# Reading a nanobody interface on an archaeal RNHCP domain

Target sequence: MQGTEFYTVDLTKTRGKGEFRCPKCGVHISPDDKTDKVYTVLETVMNRDCLEKIILQCNSCKSQIHLIGFQALDKLM

Starting nanobody: EVQLVESGGGLVQAGGSLRLSCVASGITLNTFALAWYRQPPGNERDWVATIFGSYTFYADSVKGRFTVSRDNAKNTLYLQMNSLEPEDTATYYCWDIGYQIWGQGTLVTVSS

The target is an RNHCP domain-containing protein, possibly a single domain of it, from unclassified Candidatus Bathyarchaeota. The site combines hydrophobic residues (Leu51, Ile54, Leu67, Phe70), a loop around Gly16 and Gly18, and Pro31 with the acidic Asp32, Asp33 and Asp36.

All structures and binding changes here are computed, and none is confirmed by measurement. Numbering is sequential along each chain, not an antibody scheme. Substitutions are always in the binder, and each variant is built on and compared with the running best, initially the starting nanobody.

## CDR1 and CDR2 around target Pro31

Problem: What does Phe32Arg + Tyr55His do?

Solution: Predicted affinity is about unchanged, and neither substitution is kept. Arg32 hydrogen-bonds to the backbone of target Gly16, which phenylalanine only grazes. His55, like tyrosine, rests against target Tyr39 and Val41.

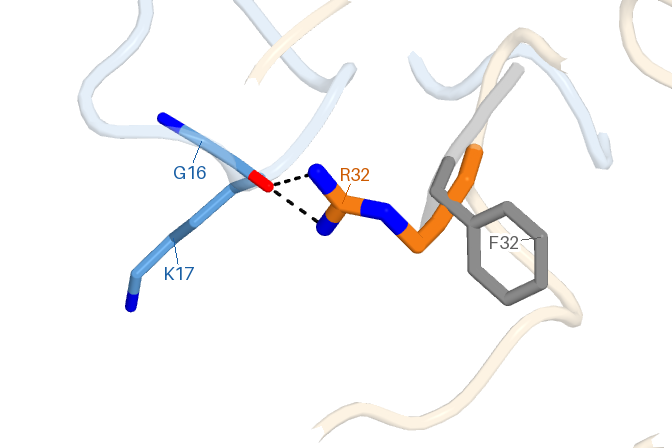
Phe32Arg beside target Gly16 and Lys17, with the old side chain gray, the new one orange and target residues blue. Here and below, any dashes link polar atoms that lie close in one sampled model; a bond that most other predictions lack is treated as absent in the text.

Problem: How does Phe52Trp + Ser54Lys fare?

Solution: The pair is predicted to strengthen binding and becomes the running best. Trp52 retains most of phenylalanine's hydrophobic contacts, reaches target Leu56 and hydrogen-bonds to the target's Gly18 backbone. Where serine hardly touches, Lys54 forms a salt bridge with target Asp36 and hydrogen bonds with Asp32 and Asp33. Either substitution could be responsible.

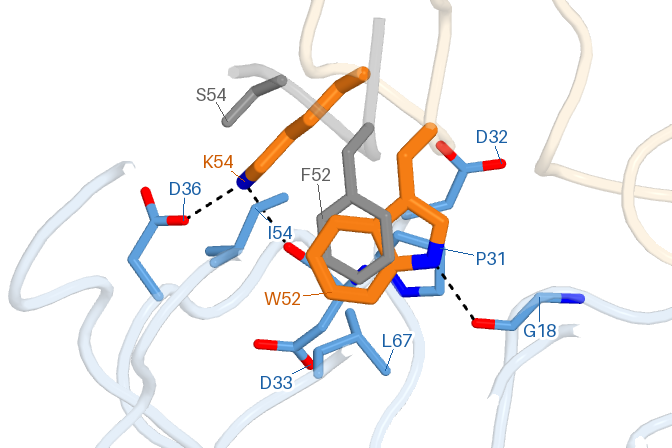
Phe52Trp + Ser54Lys among target Gly18, Pro31, Asp32, Asp33, Asp36, Ile54 and Leu67.

Problem: What follows from Phe32Tyr + Tyr55Thr?

Solution: The modelled interface deteriorates. Tyr32 loses phenylalanine's contacts with target Gly18 and Glu19. Thr55 gives up packing on target Pro31 and Val41 and a hydrogen bond to Tyr39, probably because it is too short.

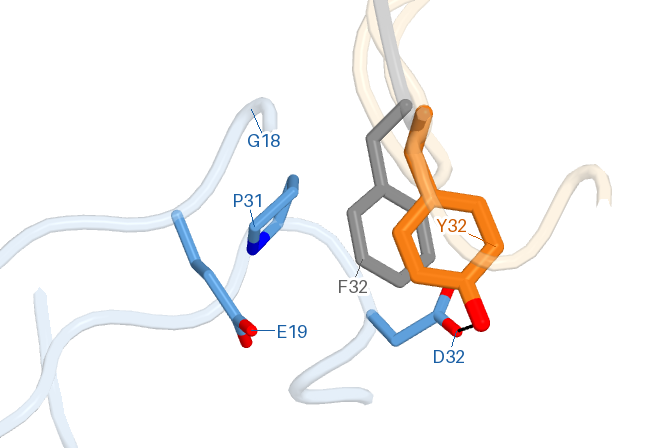
Phe32Tyr near target Gly18, Glu19, Pro31 and Asp32.

Problem: How does the complex respond to Ala33Trp + Trp52Val?

Solution: It is predicted to be greatly destabilized. Trp33 takes over several target partners of Trp52, including Pro31, Leu67 and Phe70, while Val52 only brushes target Ile54. The binder shifts, suggesting that a ring placed elsewhere is no equivalent.

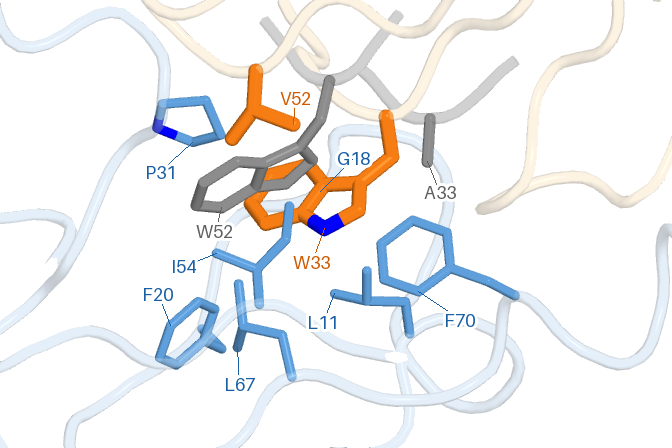
Ala33Trp + Trp52Val among target Leu11, Phe20, Pro31, Ile54, Leu67 and Phe70.

Problem: Does Thr31Arg + Tyr55Phe change anything?

Solution: Predicted affinity holds level, so the running best stays. Arg31 trades packing on target Gly16 for a salt bridge with Glu19. Phe55 still lies against target Tyr39 and Val41, but has no hydroxyl to hydrogen-bond with. Gain and loss may cancel.

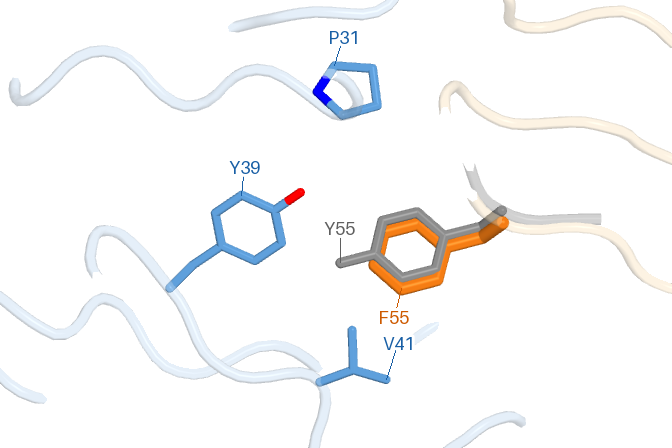
Tyr55Phe beside target Pro31, Tyr39 and Val41.

Problem: What comes of Thr50Ile + Lys54Asn?

Solution: This variant is predicted to weaken binding greatly. Ile50 meets target Leu51 and Phe70, as threonine does. Short, neutral Asn54 loses the salt bridge and hydrogen bonds to the target's aspartates, the more visible cost.

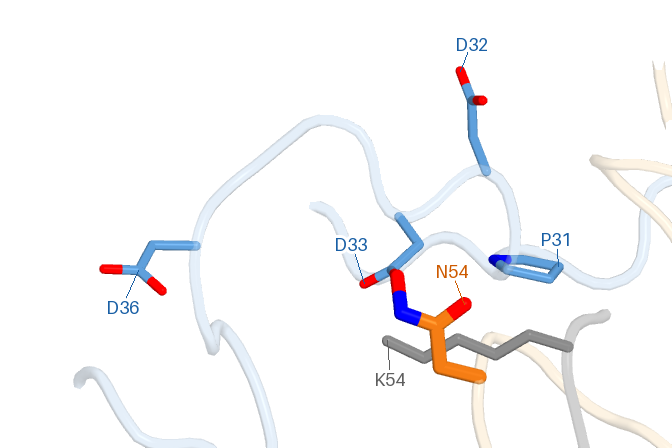
Lys54Asn facing target Pro31, Asp32, Asp33 and Asp36.

## CDR3 and its neighbours along the target's Gly16 loop

Problem: What is the effect of Phe32Gly + Tyr99Trp?

Solution: The modelled interface is about as good, and the running best stands. Gly32 sheds phenylalanine's packing on target Gly18, Glu19, Pro31 and Asp32. Trp99 adds a hydrogen bond to the target's Gly16 backbone, which may compensate.

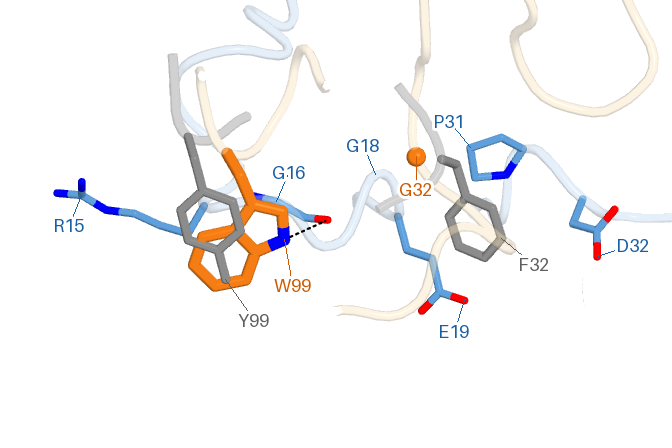
Phe32Gly + Tyr99Trp near target Gly16, Gly18, Glu19, Pro31 and Asp32.

Problem: Where does Phe32Arg + Gly98Ser lead?

Solution: Predicted affinity increases, and both are carried forward. Arg32 exchanges phenylalanine's packing for a hydrogen bond to the target's Gly16 backbone. Ser98, replacing a loosely touching glycine, packs on that residue and bonds to the target's Leu11 backbone. Exposed backbone suits such polar groups, though Arg32 brings no gain in its earlier pairing.

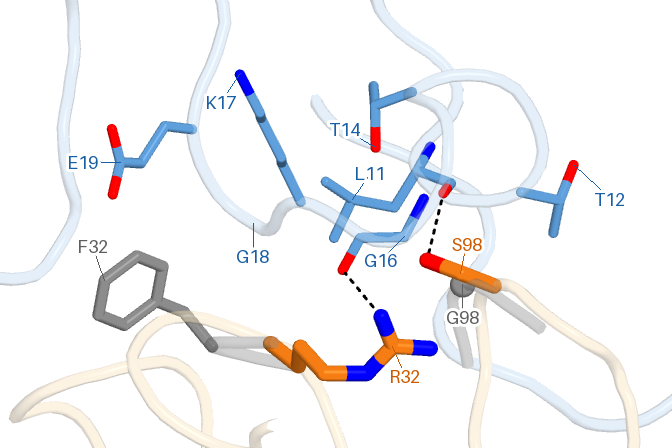
Phe32Arg + Gly98Ser beside target Leu11, Gly16, Lys17 and Gly18.

Problem: What happens with Trp52Arg + Ser98Arg?

Solution: The modelled interface deteriorates severely, and no reliable binding arrangement emerges. New contacts therefore cannot be read. Putting a charge where tryptophan meets target Ile54, Leu67 and Phe70 is a plausible cause, but Arg98 may contribute.

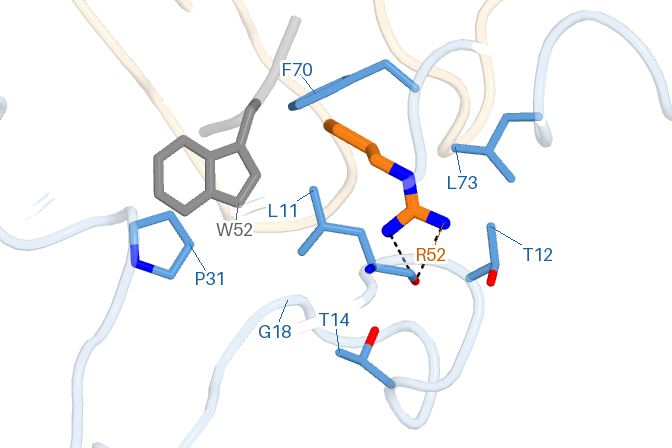
Trp52Arg with target Leu11, Gly18, Pro31 and Phe70.

Problem: How does Tyr55His + Tyr99Gly compare?

Solution: It is predicted to stabilize the complex and becomes the running best. His55 keeps tyrosine's contact with target Pro31 and hydrogen bond to Tyr39, while position 99 has no lasting contact before or after. Elsewhere, binder Lys54 and Trp102 gain hydrogen bonds to target Pro31 and Asp74 respectively, and Ser98 loses its bond to target Leu11. The benefit may be indirect.

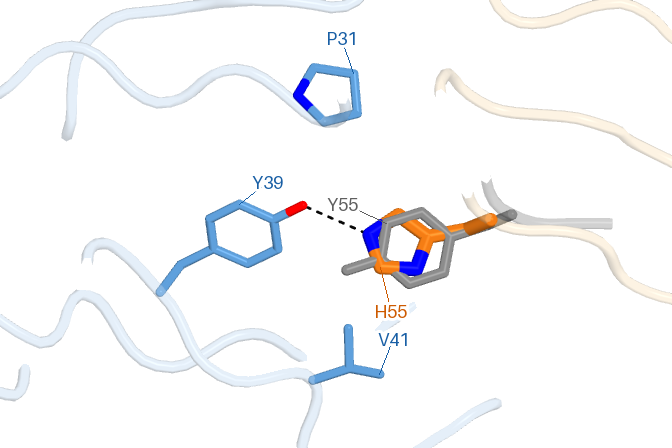
Tyr55His beside target Pro31, Tyr39 and Val41.

Problem: What does Thr31Ser + Ser98Gly bring?

Solution: Predicted binding is much the same, and neither is adopted. Ser31 hydrogen-bonds to target Glu19 instead of the Gly18 backbone, apparently a fair exchange. Gly98 only skims target Gly16, where serine packs.

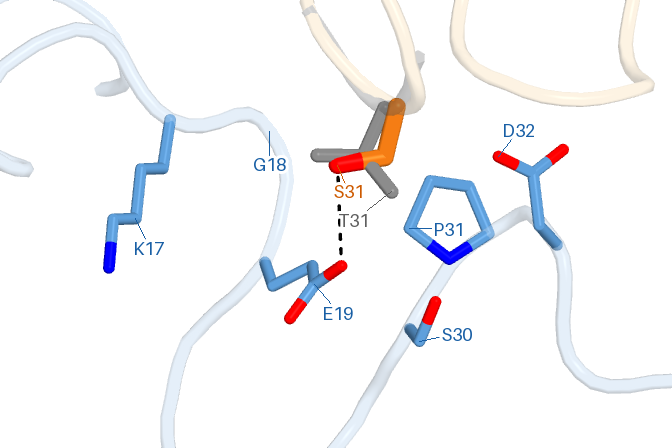
Thr31Ser near target Gly18, Glu19, Pro31 and Asp32.

Problem: And Asn30Ser + Thr31Ser?

Solution: Predicted affinity stays about level, leaving the running best in place. Position 30 loses only a glancing contact with target Asp32, and Ser31 again bonds to target Glu19. Both positions appear tolerant.

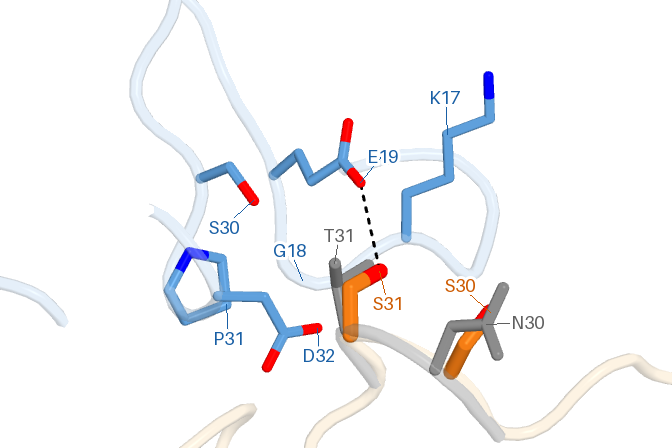
Asn30Ser + Thr31Ser near target Gly18, Glu19, Pro31 and Asp32.

## The hydrophobic patch and its rim

Problem: How is binding affected by Thr50Met + Ser98Leu?

Solution: Predicted affinity decreases. Met50 finds no partners beyond threonine's, target Leu51 and Phe70. Leu98 packs on target Leu11 and Lys17 instead of Gly16, and binder Arg32 loses its bond to that glycine, so added bulk may disturb the loop contacts.

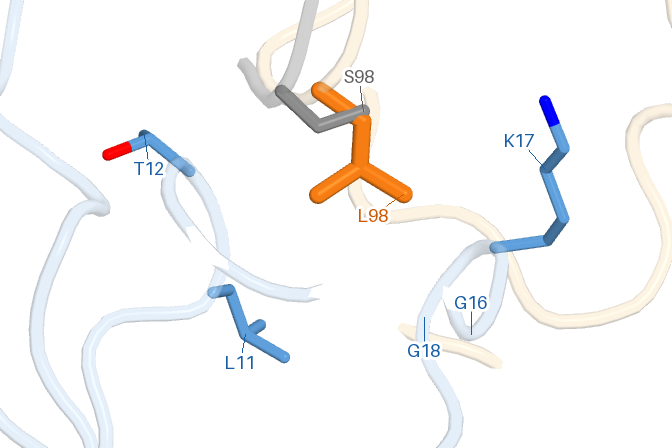
Ser98Leu beside target Leu11, Gly16 and Lys17.

Problem: What results from Thr50Val + His55Phe?

Solution: The pair is predicted to destabilize the complex. Val50 keeps threonine's partners, while Phe55 adds target Val41 but loses the hydrogen bond to Tyr39. Both remove polar groups. Since Phe55 is tolerated in an earlier pairing, suspicion leans toward Val50, although its contacts do not explain the loss.

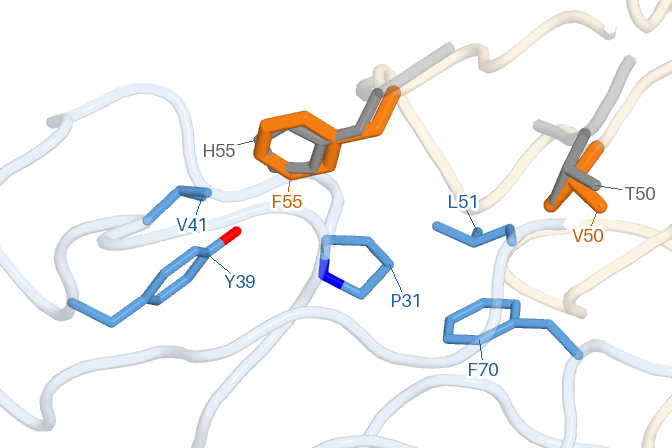
Thr50Val + His55Phe among target Pro31, Tyr39, Val41, Leu51 and Phe70.

Problem: What is the outcome of Trp52Phe + Lys54Asn?

Solution: The modelled interface deteriorates. Phe52 covers the hydrophobic patch, adding target Tyr39 and Phe70, but lacks the ring NH to bond with target Gly18. Asn54 again loses lysine's links to the target's aspartates.

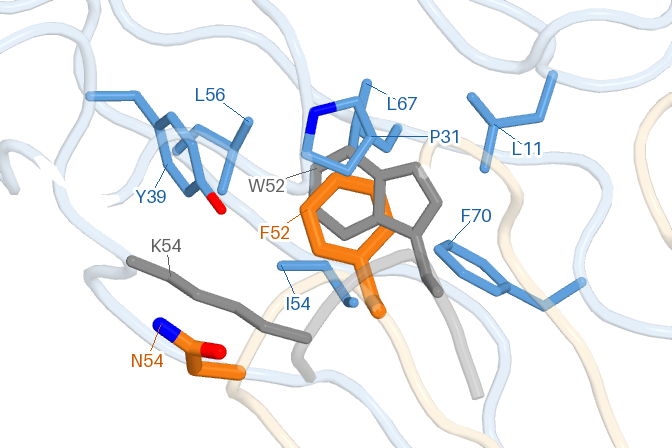
Trp52Phe + Lys54Asn with target Pro31, Tyr39, Ile54, Leu56, Leu67 and Phe70.

Problem: What about Trp52Phe + Ser98Gly?

Solution: These substitutions are predicted to weaken binding. Phe52 again packs broadly without the bond to target Gly18, and Gly98 leaves target Gly16. Because Ser98Gly is tolerated alongside Thr31Ser, losing tryptophan is the likelier cause.

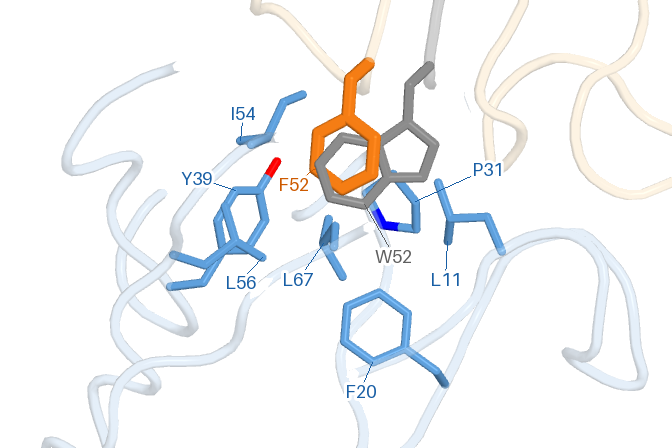
Trp52Phe among target Pro31, Tyr39, Ile54, Leu56 and Leu67.

Problem: How does Arg32Asn + Gly53Ala turn out?

Solution: Predicted affinity falls. Asn32 keeps the hydrogen bond to target Gly16 but not the packing. Ala53 presses on target Pro31, which glycine only grazes, and binder Lys54 loses its backbone bonds to target Pro31 and Asp32. The added methyl may crowd this turn.

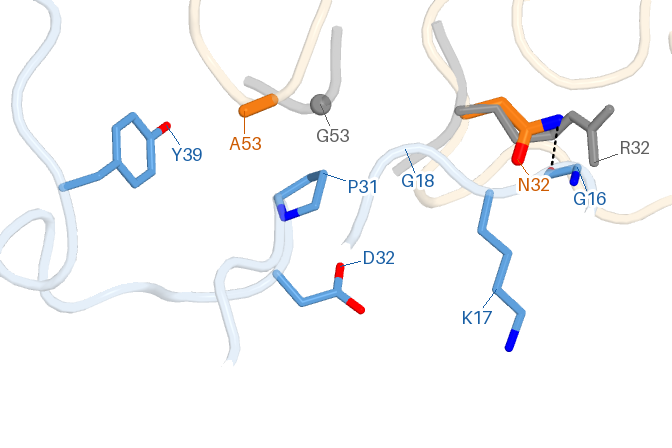
Arg32Asn + Gly53Ala near target Gly16, Pro31 and Asp32.

Problem: What does Thr31Ser + Ala33Pro do?

Solution: The modelled interface is comparable, and neither is kept. Ser31 retains only target Pro31 among threonine's partners. Pro33 settles against target Leu11, which alanine scarcely reaches, perhaps offsetting that loss.

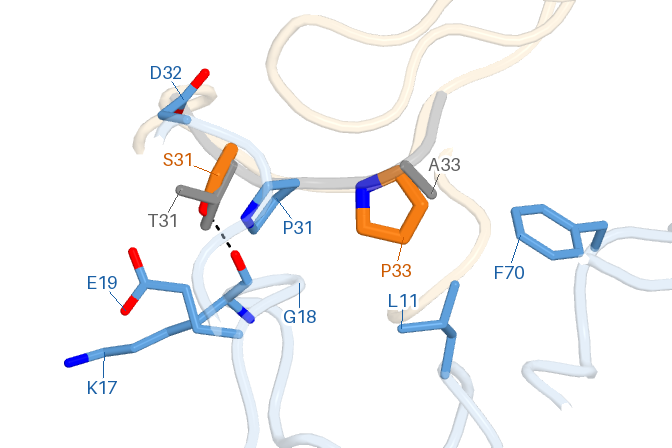
Thr31Ser + Ala33Pro near target Leu11, Gly18, Pro31 and Asp32.

## The whole interface

The best design overall carries Phe32Arg + Phe52Trp + Ser54Lys + Tyr55His + Gly98Ser + Tyr99Gly. It is predicted to bind far more strongly than the starting nanobody, with a confidently modelled interface.

Final nanobody: EVQLVESGGGLVQAGGSLRLSCVASGITLNTRALAWYRQPPGNERDWVATIWGKHTFYADSVKGRFTVSRDNAKNTLYLQMNSLEPEDTATYYCWDISGQIWGQGTLVTVSS

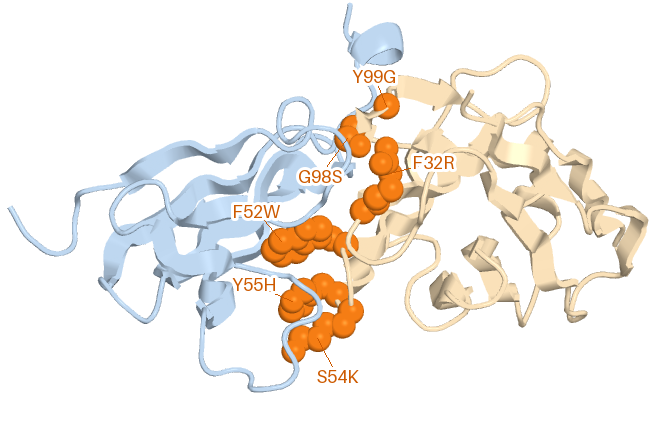
The final complex, with the target pale blue, the binder pale orange and side chains that differ from the start as orange spheres.

Because substitutions come in pairs, individual preferences remain inferences. The predictions most clearly favor tryptophan at binder position 52, joining hydrophobic packing to a bond with the target's Gly18 backbone, and lysine at 54, facing the target's aspartates. They also favor a ring such as histidine at 55 against target Tyr39. Arg32 and a small residue at 98 suit the target's Gly16 loop, while 30, 31 and 99 accept some variety.

Untested binder residues supply further support: Trp47 and Phe57 pack around target Leu51, Tyr37, Trp95 and Trp102 meet target Ala72, and Arg70 pairs with target Asp32.

The predictions favor keeping binder Thr50 and Gly53, and avoiding hydrophobic replacements at 50, small or charged residues at 52, asparagine at 54 and bulk at 98.